Our target is an acetyltransferase from the Rhizobium/Agrobacterium group: MPALHALAIRPATPNDIDFVMRVERLPGYPERVGTYSVQEHESRMADENYEYLIGICGEKPVGFAVLRPDDGMGNVVIRRLAVEQSGRGMGSVFVQRICAAVFSDPTIGRLILDVLPSNTIARRVYTKLGFVEEGLMRSALRYPDGRRADLLLMALLRDDWLSGASMLVR

Our starting design is a minibinder of 70 residues: MEYDYLRRAGNRKIRQLLRRARKLGLDELIRRLERARVEVNAPPAAFARNSERFAYELLEIHGKVSRAEQ

Here is the predicted structure of the unmutated complex.
């Protein structure tokens, strides 16, 4: 079992698309993170507004994330985040590593995400990390079948991350 | 092993700002961006030692380009 402190992040390459597609299609995942074709992932990986990241333990991929990079105002968005094995704390560690990497740039002041209101596990993880709920975006998510859902906007401020990260991302 | 967000974001910002500065002929800002491009592609240890100054330099250039576009 890999140690959680050994989780690292690397940029994705197209060779990682099979892994991303497998994880996003796990039971329960499509509703939370969406699913995309190989071509859609390739297009996004080439797009400046998407940064694909792979979480790894040792050499083994354990999750993926997709960021919207800095908008020039010091805001970064976590567009998508998923780990293959839930319930083991890997999601929390992966988010912590992303926070540490993003806030290594002193000009980034805010890290933003949205989450389904019903995803109480993710909301608790984000709240424990210092994310604050900023509002309900009513009917913001449209599924392929036409159903719509609300999204809860949450953000983590750099100042709060730095004061709350007594530990440590060493 | 560590993901270097700042180096990757820096390269992205430089590309975007160069396009905008060249469109407006902002020669001094273009020269500053060209120097930043050399710096961001330096070996990781050398970049890390100067990364904070680098980040604030790009923030300043971004502001100047934005004001010039108004």
């Amino acid at each position: 079992m890999p140690a959680l402190h050994a989780l690292a992040i690397r940029p994705a390459t197209p060779n990682d698309i099979d892994f991303v597609m497998r994880v996003e299609r796990l039971p329960g995942y499509p509703e939370r993170v969406g699913t995309y074709s190989v071509q859609e992932h390739e297009s996004r990986m080439a797009d400046e507004n998407y940064e694909y990241l792979i979480g790894i333990c040792g050499e083994k991929p354990v999750g993926f994330a997709v960021l919207r990079p800095d908008d020039g105002m010091g805001n970064v968005v976590i567009r998508r985040l998923a780990v293959e094995q839930s319930g083991r704390g890997m999601g929390s560690v992966f988010v912590q590593r992303i926070c540490a990497a993003v806030f290594s740039d002193p000009t980034i002041g805010r890290l933003i995400l949205d989450v389904l209101p019903s995803n109480t596990i993710a909301r608790r993880v984000y709240t424990k990390l210092g994310f604050v709920e900023e509002g309900l975006m009513r009917s913001a998510l449209r599924y392929p079948d036409g159903r719509r859902a609300d999204l809860l906007l949450m953000a983590l401020l750099r100042d709060d991350w730095l004061s709350g990260a007594s530990m440590l991302v060493r | 092993m560590e993901y270097d967000y700042l180096r990757r974001a820096g390269n992205r910002k430089i590309r975007q700002l160069l396009r905008r500065a060249r469109k407006l002929g902002l020669d001094e800002l273009i020269r500053r961006l060209e120097r930043a491009r050399v710096e961001v592609n330096a070996p990781p240890a050398a970049f890390a030692r100067n990364s904070e100054r680098f980040a604030y330099e790009l923030l300043e250039i971004h502001g100047k380009v934005s004001r010039a576009e108004q």

Nothing here comes from an experiment: every structure and every effect on binding is a computed prediction.

Let's look at the site. The target offers a hydrophobic patch around Leu53, Ala101 and Val102, and several acidic residues: Glu48, Glu51, Asp70 and Asp105. The binder's first helix meets these with Tyr3, Tyr5 and a row of basic side chains, while its third helix rests on the target's loops at Pro106, Thr107 and Gly72. Each candidate makes substitutions in the best binder so far, which we call the parent sequence, and is judged against it.

## Candidate 1: Ala55Arg

We begin in the third helix, where Ala55 sits against the target's Pro106. With Ala55Arg, the predicted affinity of the binder for the target falls. The complex has no reliable pose, so we cannot read new contacts. Plausibly, a spot that suits a methyl group has too little room for arginine.

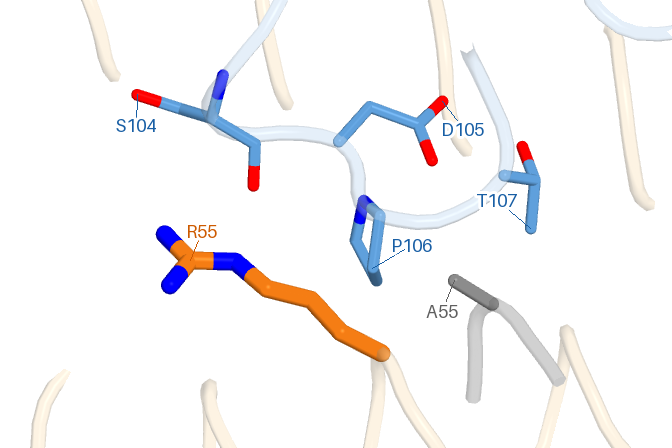
Ala55Arg near target residues Ser104 to Thr107, with the old side chain gray, the new one orange and the target's residues blue. Only one of the repeated predictions is pictured each time, with dashes for its possible hydrogen bonds; the discussion ignores those that don't recur across predictions.

## Candidate 2: Arg8Ile + Tyr56Met

Arg8, in the first helix, touches the target's Pro11 and forms a salt bridge with its Glu51. Tyr56, in the third, lies against the target's Pro106 and Thr107. As a result of Arg8Ile + Tyr56Met, computed affinity decreases sharply, and no dependable pose emerges. Losing either a charge pair or an aromatic surface could be responsible.

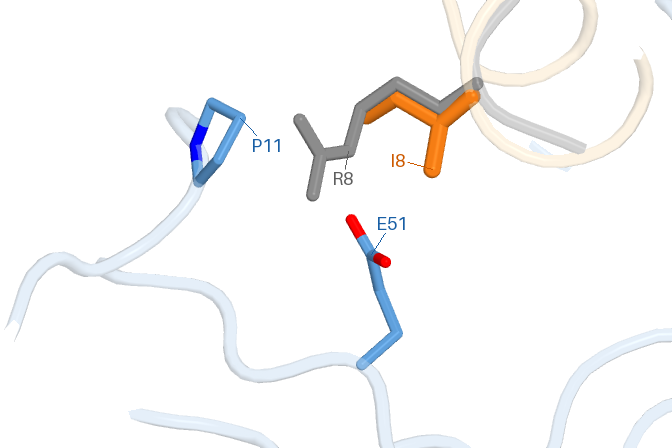
Arg8Ile, overlaid on the parent's pose, with target Pro11 and Glu51.

## Candidate 3: Glu2Asp

Glu2, in the binder's opening loop, only grazes the target's Ile9. Set against the parent sequence, Glu2Asp is predicted to bind more strongly, and we carry it forward.

Asp2 rests on the target's Ala101 and makes a backbone hydrogen bond to its Ser104, which the binder's Met1 now touches too. The binder's tyrosines also rearrange: Tyr3 leaves the target's Ile9 and Pro11, and Tyr5 takes over its hydrogen bond to the target's Glu51. Since the charge is unchanged, the shorter side chain probably helps by letting this end of the binder settle differently.

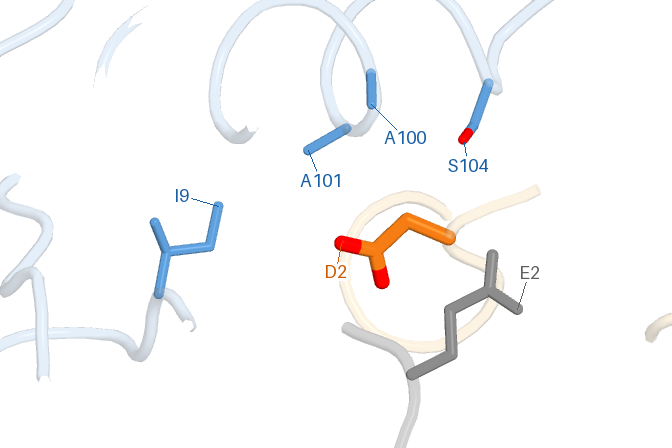
Glu2Asp, with the two binders overlaid, near target Ile9, Ala101 and Ser104.

## Candidate 4: Leu6Phe

Leu6, in the first helix, leans on the target's Asp105. The sequence containing Leu6Phe is expected to bind the target more loosely. Phe6 keeps that contact, but the binder's Asp2 loses its backbone hydrogen bond to the target's Ser104. The bulkier ring may nudge the opening loop out of place.

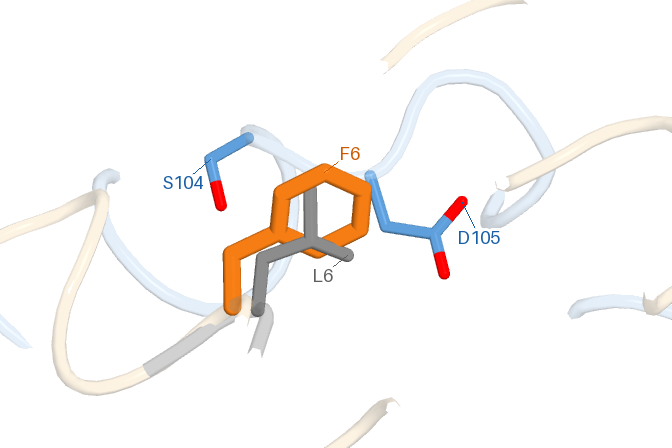
Leu6Phe beside target Ser104 and Asp105.

## Candidate 5: Arg35Ala

Arg35 belongs to the second helix and has no lasting contact with the target. With Arg35Ala, modelled affinity stays about where it was, and we keep the parent sequence. Alanine finds no partner either, which fits a position outside the interface.

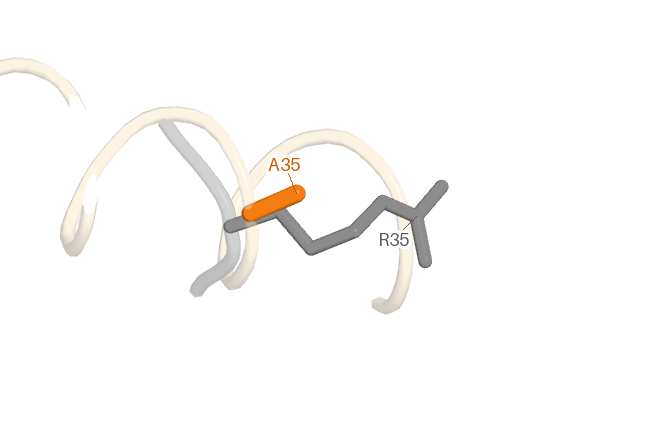
Arg35Ala, with no target residue close enough to show.

## Candidate 6: Tyr5Phe

Tyr5, in the first helix, nestles against the target's Leu53, Ala101 and Val102 and hydrogen bonds to its Glu51. As a result of Tyr5Phe, predicted affinity decreases greatly, and the binder cannot be placed with confidence. Only a hydroxyl has gone, which suggests that its bond to the carboxylate helps anchor the interface.

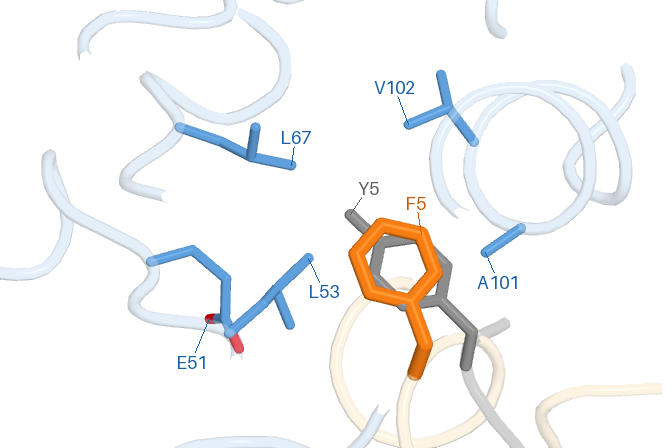
Tyr5Phe among target Glu51, Leu53, Ala101 and Val102.

## Candidate 7: Leu6Gly + Leu59Tyr

Leu6 contacts the target's Asp105, while Leu59, in the third helix, contacts the target's Thr107. Compared with the parent sequence, Leu6Gly + Leu59Tyr is computed to be far weaker, with no trustworthy pose. Glycine removes a side chain and tends to destabilize helices, and tyrosine may crowd the target's loop, but we cannot separate their effects.

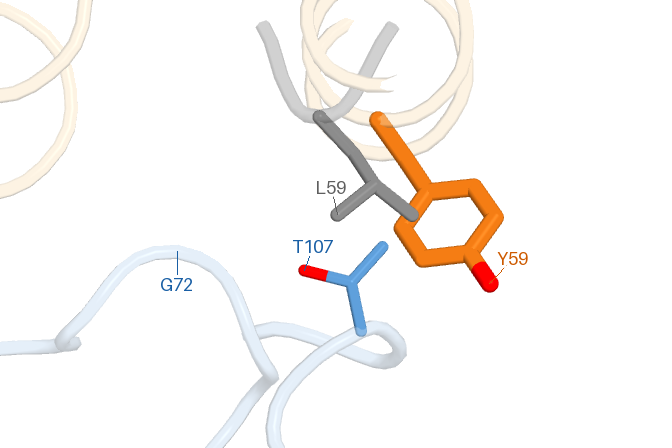
Leu59Tyr near target Gly72 and Thr107.

## Candidate 8: Ala55Thr

Now take threonine in place of Ala55, the residue against the target's Pro106. The sequence containing Ala55Thr is predicted to bind much more loosely, and its placement is uncertain. Threonine is smaller than arginine, but it branches right beside the backbone, which may both crowd this contact and strain the helix.

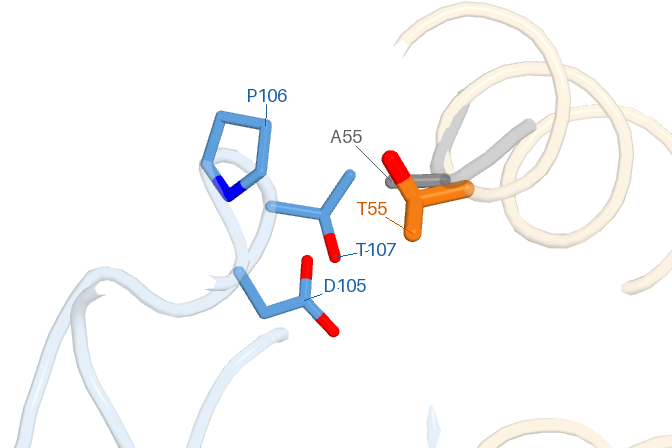
Ala55Thr beside target Asp105, Pro106 and Thr107.

## Candidate 9: Met1Val + Leu59Lys

Met1, at the binder's tip, touches the target's Ser104, and Leu59 touches the target's Thr107. With Met1Val + Leu59Lys, predicted affinity rises substantially, giving us a new parent sequence.

Both new residues keep the old partners. The binder's Leu6 also reaches the target's Ser104, while the binder's Lys13 loses its salt bridge to the target's Asp105. Lysine may suit this acidic site, and compact valine may seat the tip better, but the contacts hardly explain so large a gain, and neither substitution can claim it alone.

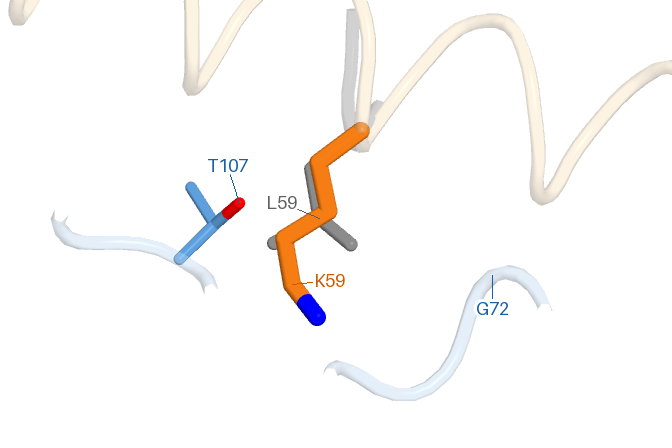
Leu59Lys near target Gly72 and Thr107.

## Candidate 10: His62Arg

Further along the third helix, His62 lies against the target's Gly72. As a result of His62Arg, computed affinity decreases.

Arg62 keeps that contact and adds hydrogen bonds to the target's backbone at Asp70 and Asp71. The binder's Arg12 gains a bond to the backbone of target Glu48 but leaves target Pro69. Likewise, the binder's Lys13 regains its bridge to target Asp105 but stops packing against target Asp70. The extra polar bonds may not repay the lost packing.

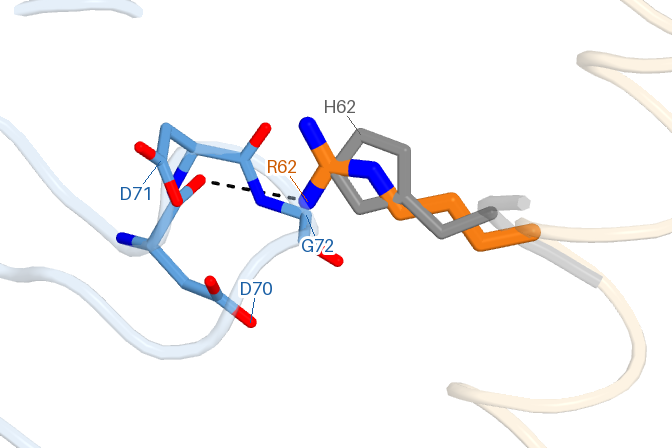
His62Arg beside target Asp70, Asp71 and Gly72.

## Candidate 11: Tyr5Phe

We meet Tyr5Phe again, now in a parent carrying Val1 and Lys59. Here too, Tyr5 bonds to the target's Glu51 and covers the hydrophobic patch. Against this parent sequence, Tyr5Phe is far weaker in predicted binding.

This time we have a pose to read. The ring keeps its packing partners, but the hydrogen bond is gone, and the binder's Arg12 loses touch with the target's Pro69. That strengthens the case for the hydroxyl.

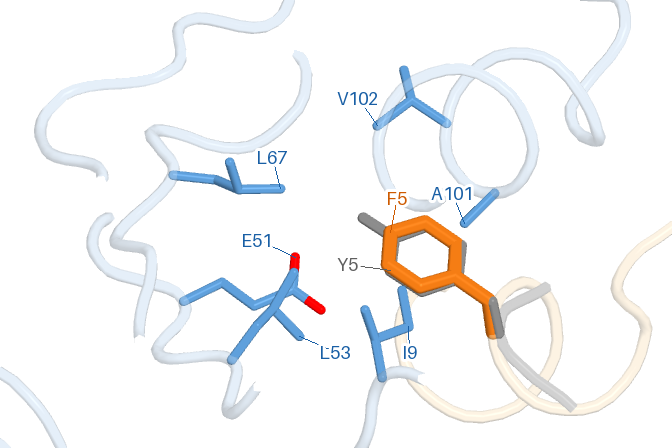
Tyr5Phe surrounded by target Ile9, Glu51, Leu53, Leu67, Ala101 and Val102.

## Candidate 12: Val1Phe + Tyr56Glu

Val1 rests on the target's Ser104, and Tyr56 on the target's Pro106 and Thr107. The sequence containing Val1Phe + Tyr56Glu is expected to bind far more loosely, and it yields no convincing pose. Glutamate replaces a ring with a negative charge near an acidic surface, a likely cost, though phenylalanine could also be too bulky at the tip.

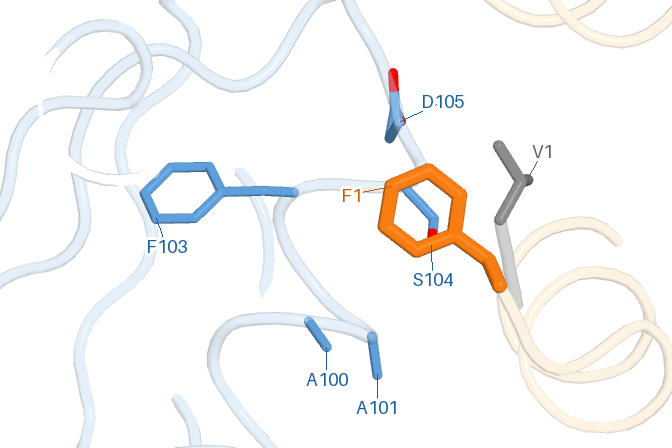
Val1Phe, overlaid on the parent's pose, near target Ala101, Phe103 and Ser104.

## Candidate 13: Asp2Phe

In the opening loop, Asp2 touches the target's Ala101 and makes that backbone hydrogen bond to its Ser104. With Asp2Phe, modelled affinity falls steeply, leaving no reliable contacts to inspect. Since aspartate also outranks glutamate, this position seems to prefer a short polar side chain.

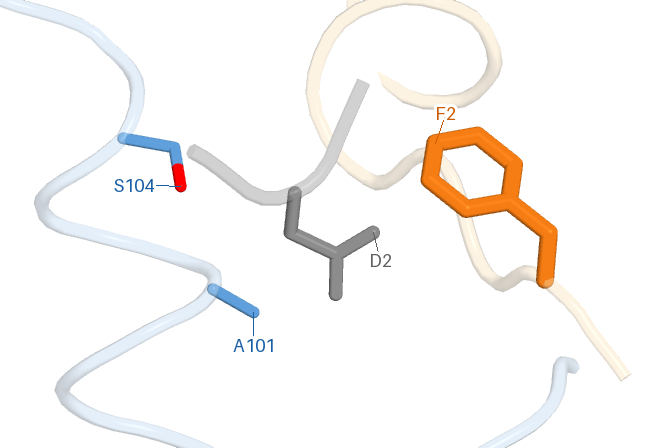
Asp2Phe, overlaid on the parent's pose, with target Ala101 and Ser104.

## Candidate 14: Arg19Asn

Arg19, late in the first helix, forms a salt bridge with the target's Glu48. After Arg19Asn, predicted affinity roughly holds, and the parent sequence stays. Asn19 makes no persistent contact, but the binder's Arg12 and Arg15 both form salt bridges with that glutamate, and Arg12 also bonds to its backbone. The neighbours appear to compensate.

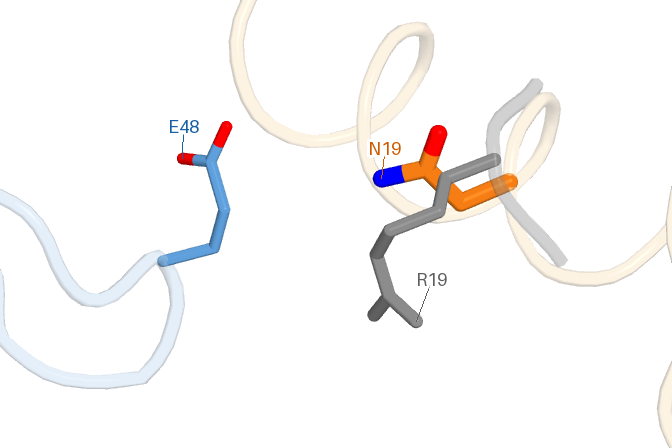
Arg19Asn near target Glu48.

## Candidate 15: Ala55Lys

Next, lysine replaces Ala55, opposite the target's Pro106. Relative to the parent sequence, Ala55Lys is computed to be much weaker, with no well-defined pose. Arginine, threonine and lysine all rank below alanine, so limited space is the simplest reading, however attractive a positive charge might seem near this acidic site.

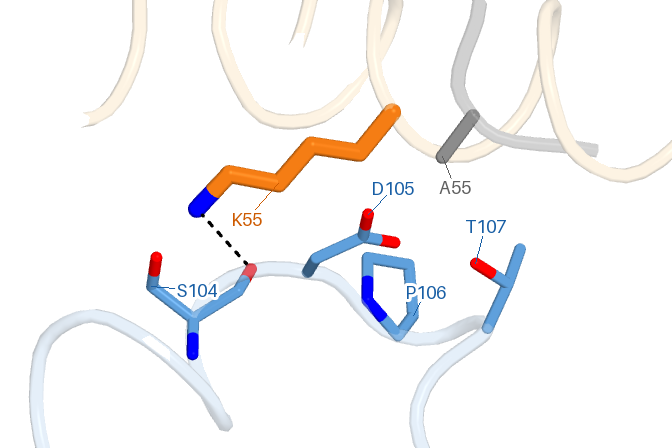
Ala55Lys beside target residues Ser104 to Thr107.

## Candidate 16: Gly10Leu

Gly10 sits within the first helix, without a steady partner on the target. The sequence containing Gly10Leu is predicted to bind more tightly, and we keep it.

Leu10 merely brushes the target's Asp105. However, the binder's Lys13 recovers its salt bridge to that aspartate, and the binder's Glu52 now meets the target's Pro106. Leucine favors a helix much more than glycine does, so it may work by steadying the binder.

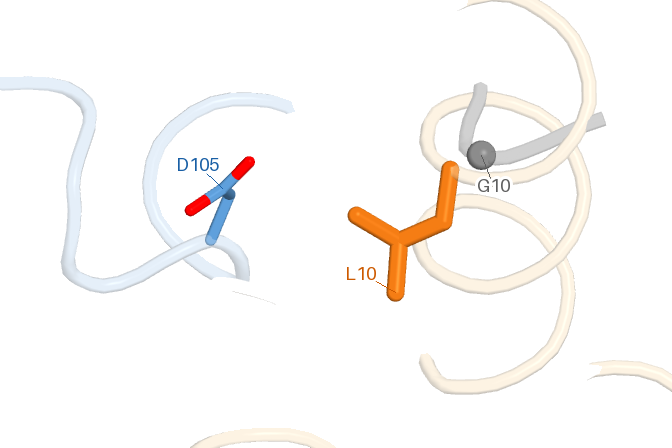
Gly10Leu near target Asp105.

## The design and its lessons

Our best design carries Met1Val + Glu2Asp + Gly10Leu + Leu59Lys. Its predicted binding is far better than the starting design's, and its interface is modelled with confidence.

Here is its sequence: VDYDYLRRALNRKIRQLLRRARKLGLDELIRRLERARVEVNAPPAAFARNSERFAYELKEIHGKVSRAEQ

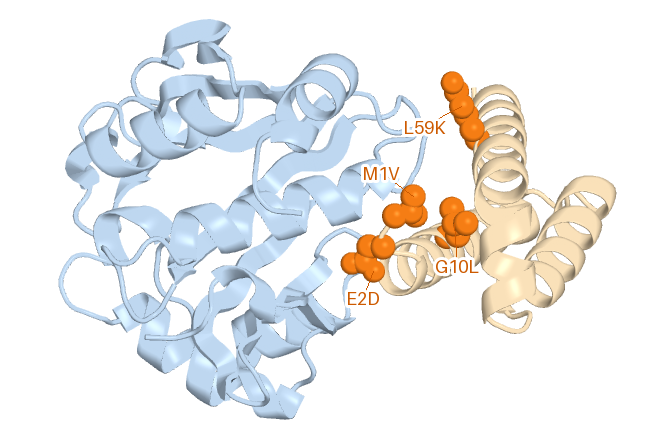
The whole final complex, with the target pale blue, the binder pale orange and the side chains that differ from the start as orange spheres.

So what does this target want? The predictions favor tyrosine at binder position 5, with its ring on the hydrophobic patch and its hydroxyl on the target's Glu51. They favor a short aspartate at position 2, leucine at 6 beside the target's Ser104 and Asp105, and a helix-forming leucine at 10. Basic and polar residues at 8, 12, 13 and 16 line the largely acidic surroundings, while the arginine at either 19 or 35 appears dispensable.

In the binder's third helix, the predictions favor a small alanine at 55 against the target's Pro106, and histidine over arginine at 62. They also support tyrosine at 56 and lysine at 59, along with valine at the binder's tip, though that evidence comes only from paired substitutions. They warn against enlarging position 55, putting a bulky ring at 2 or 6, and removing the hydroxyl from the binder's Tyr5.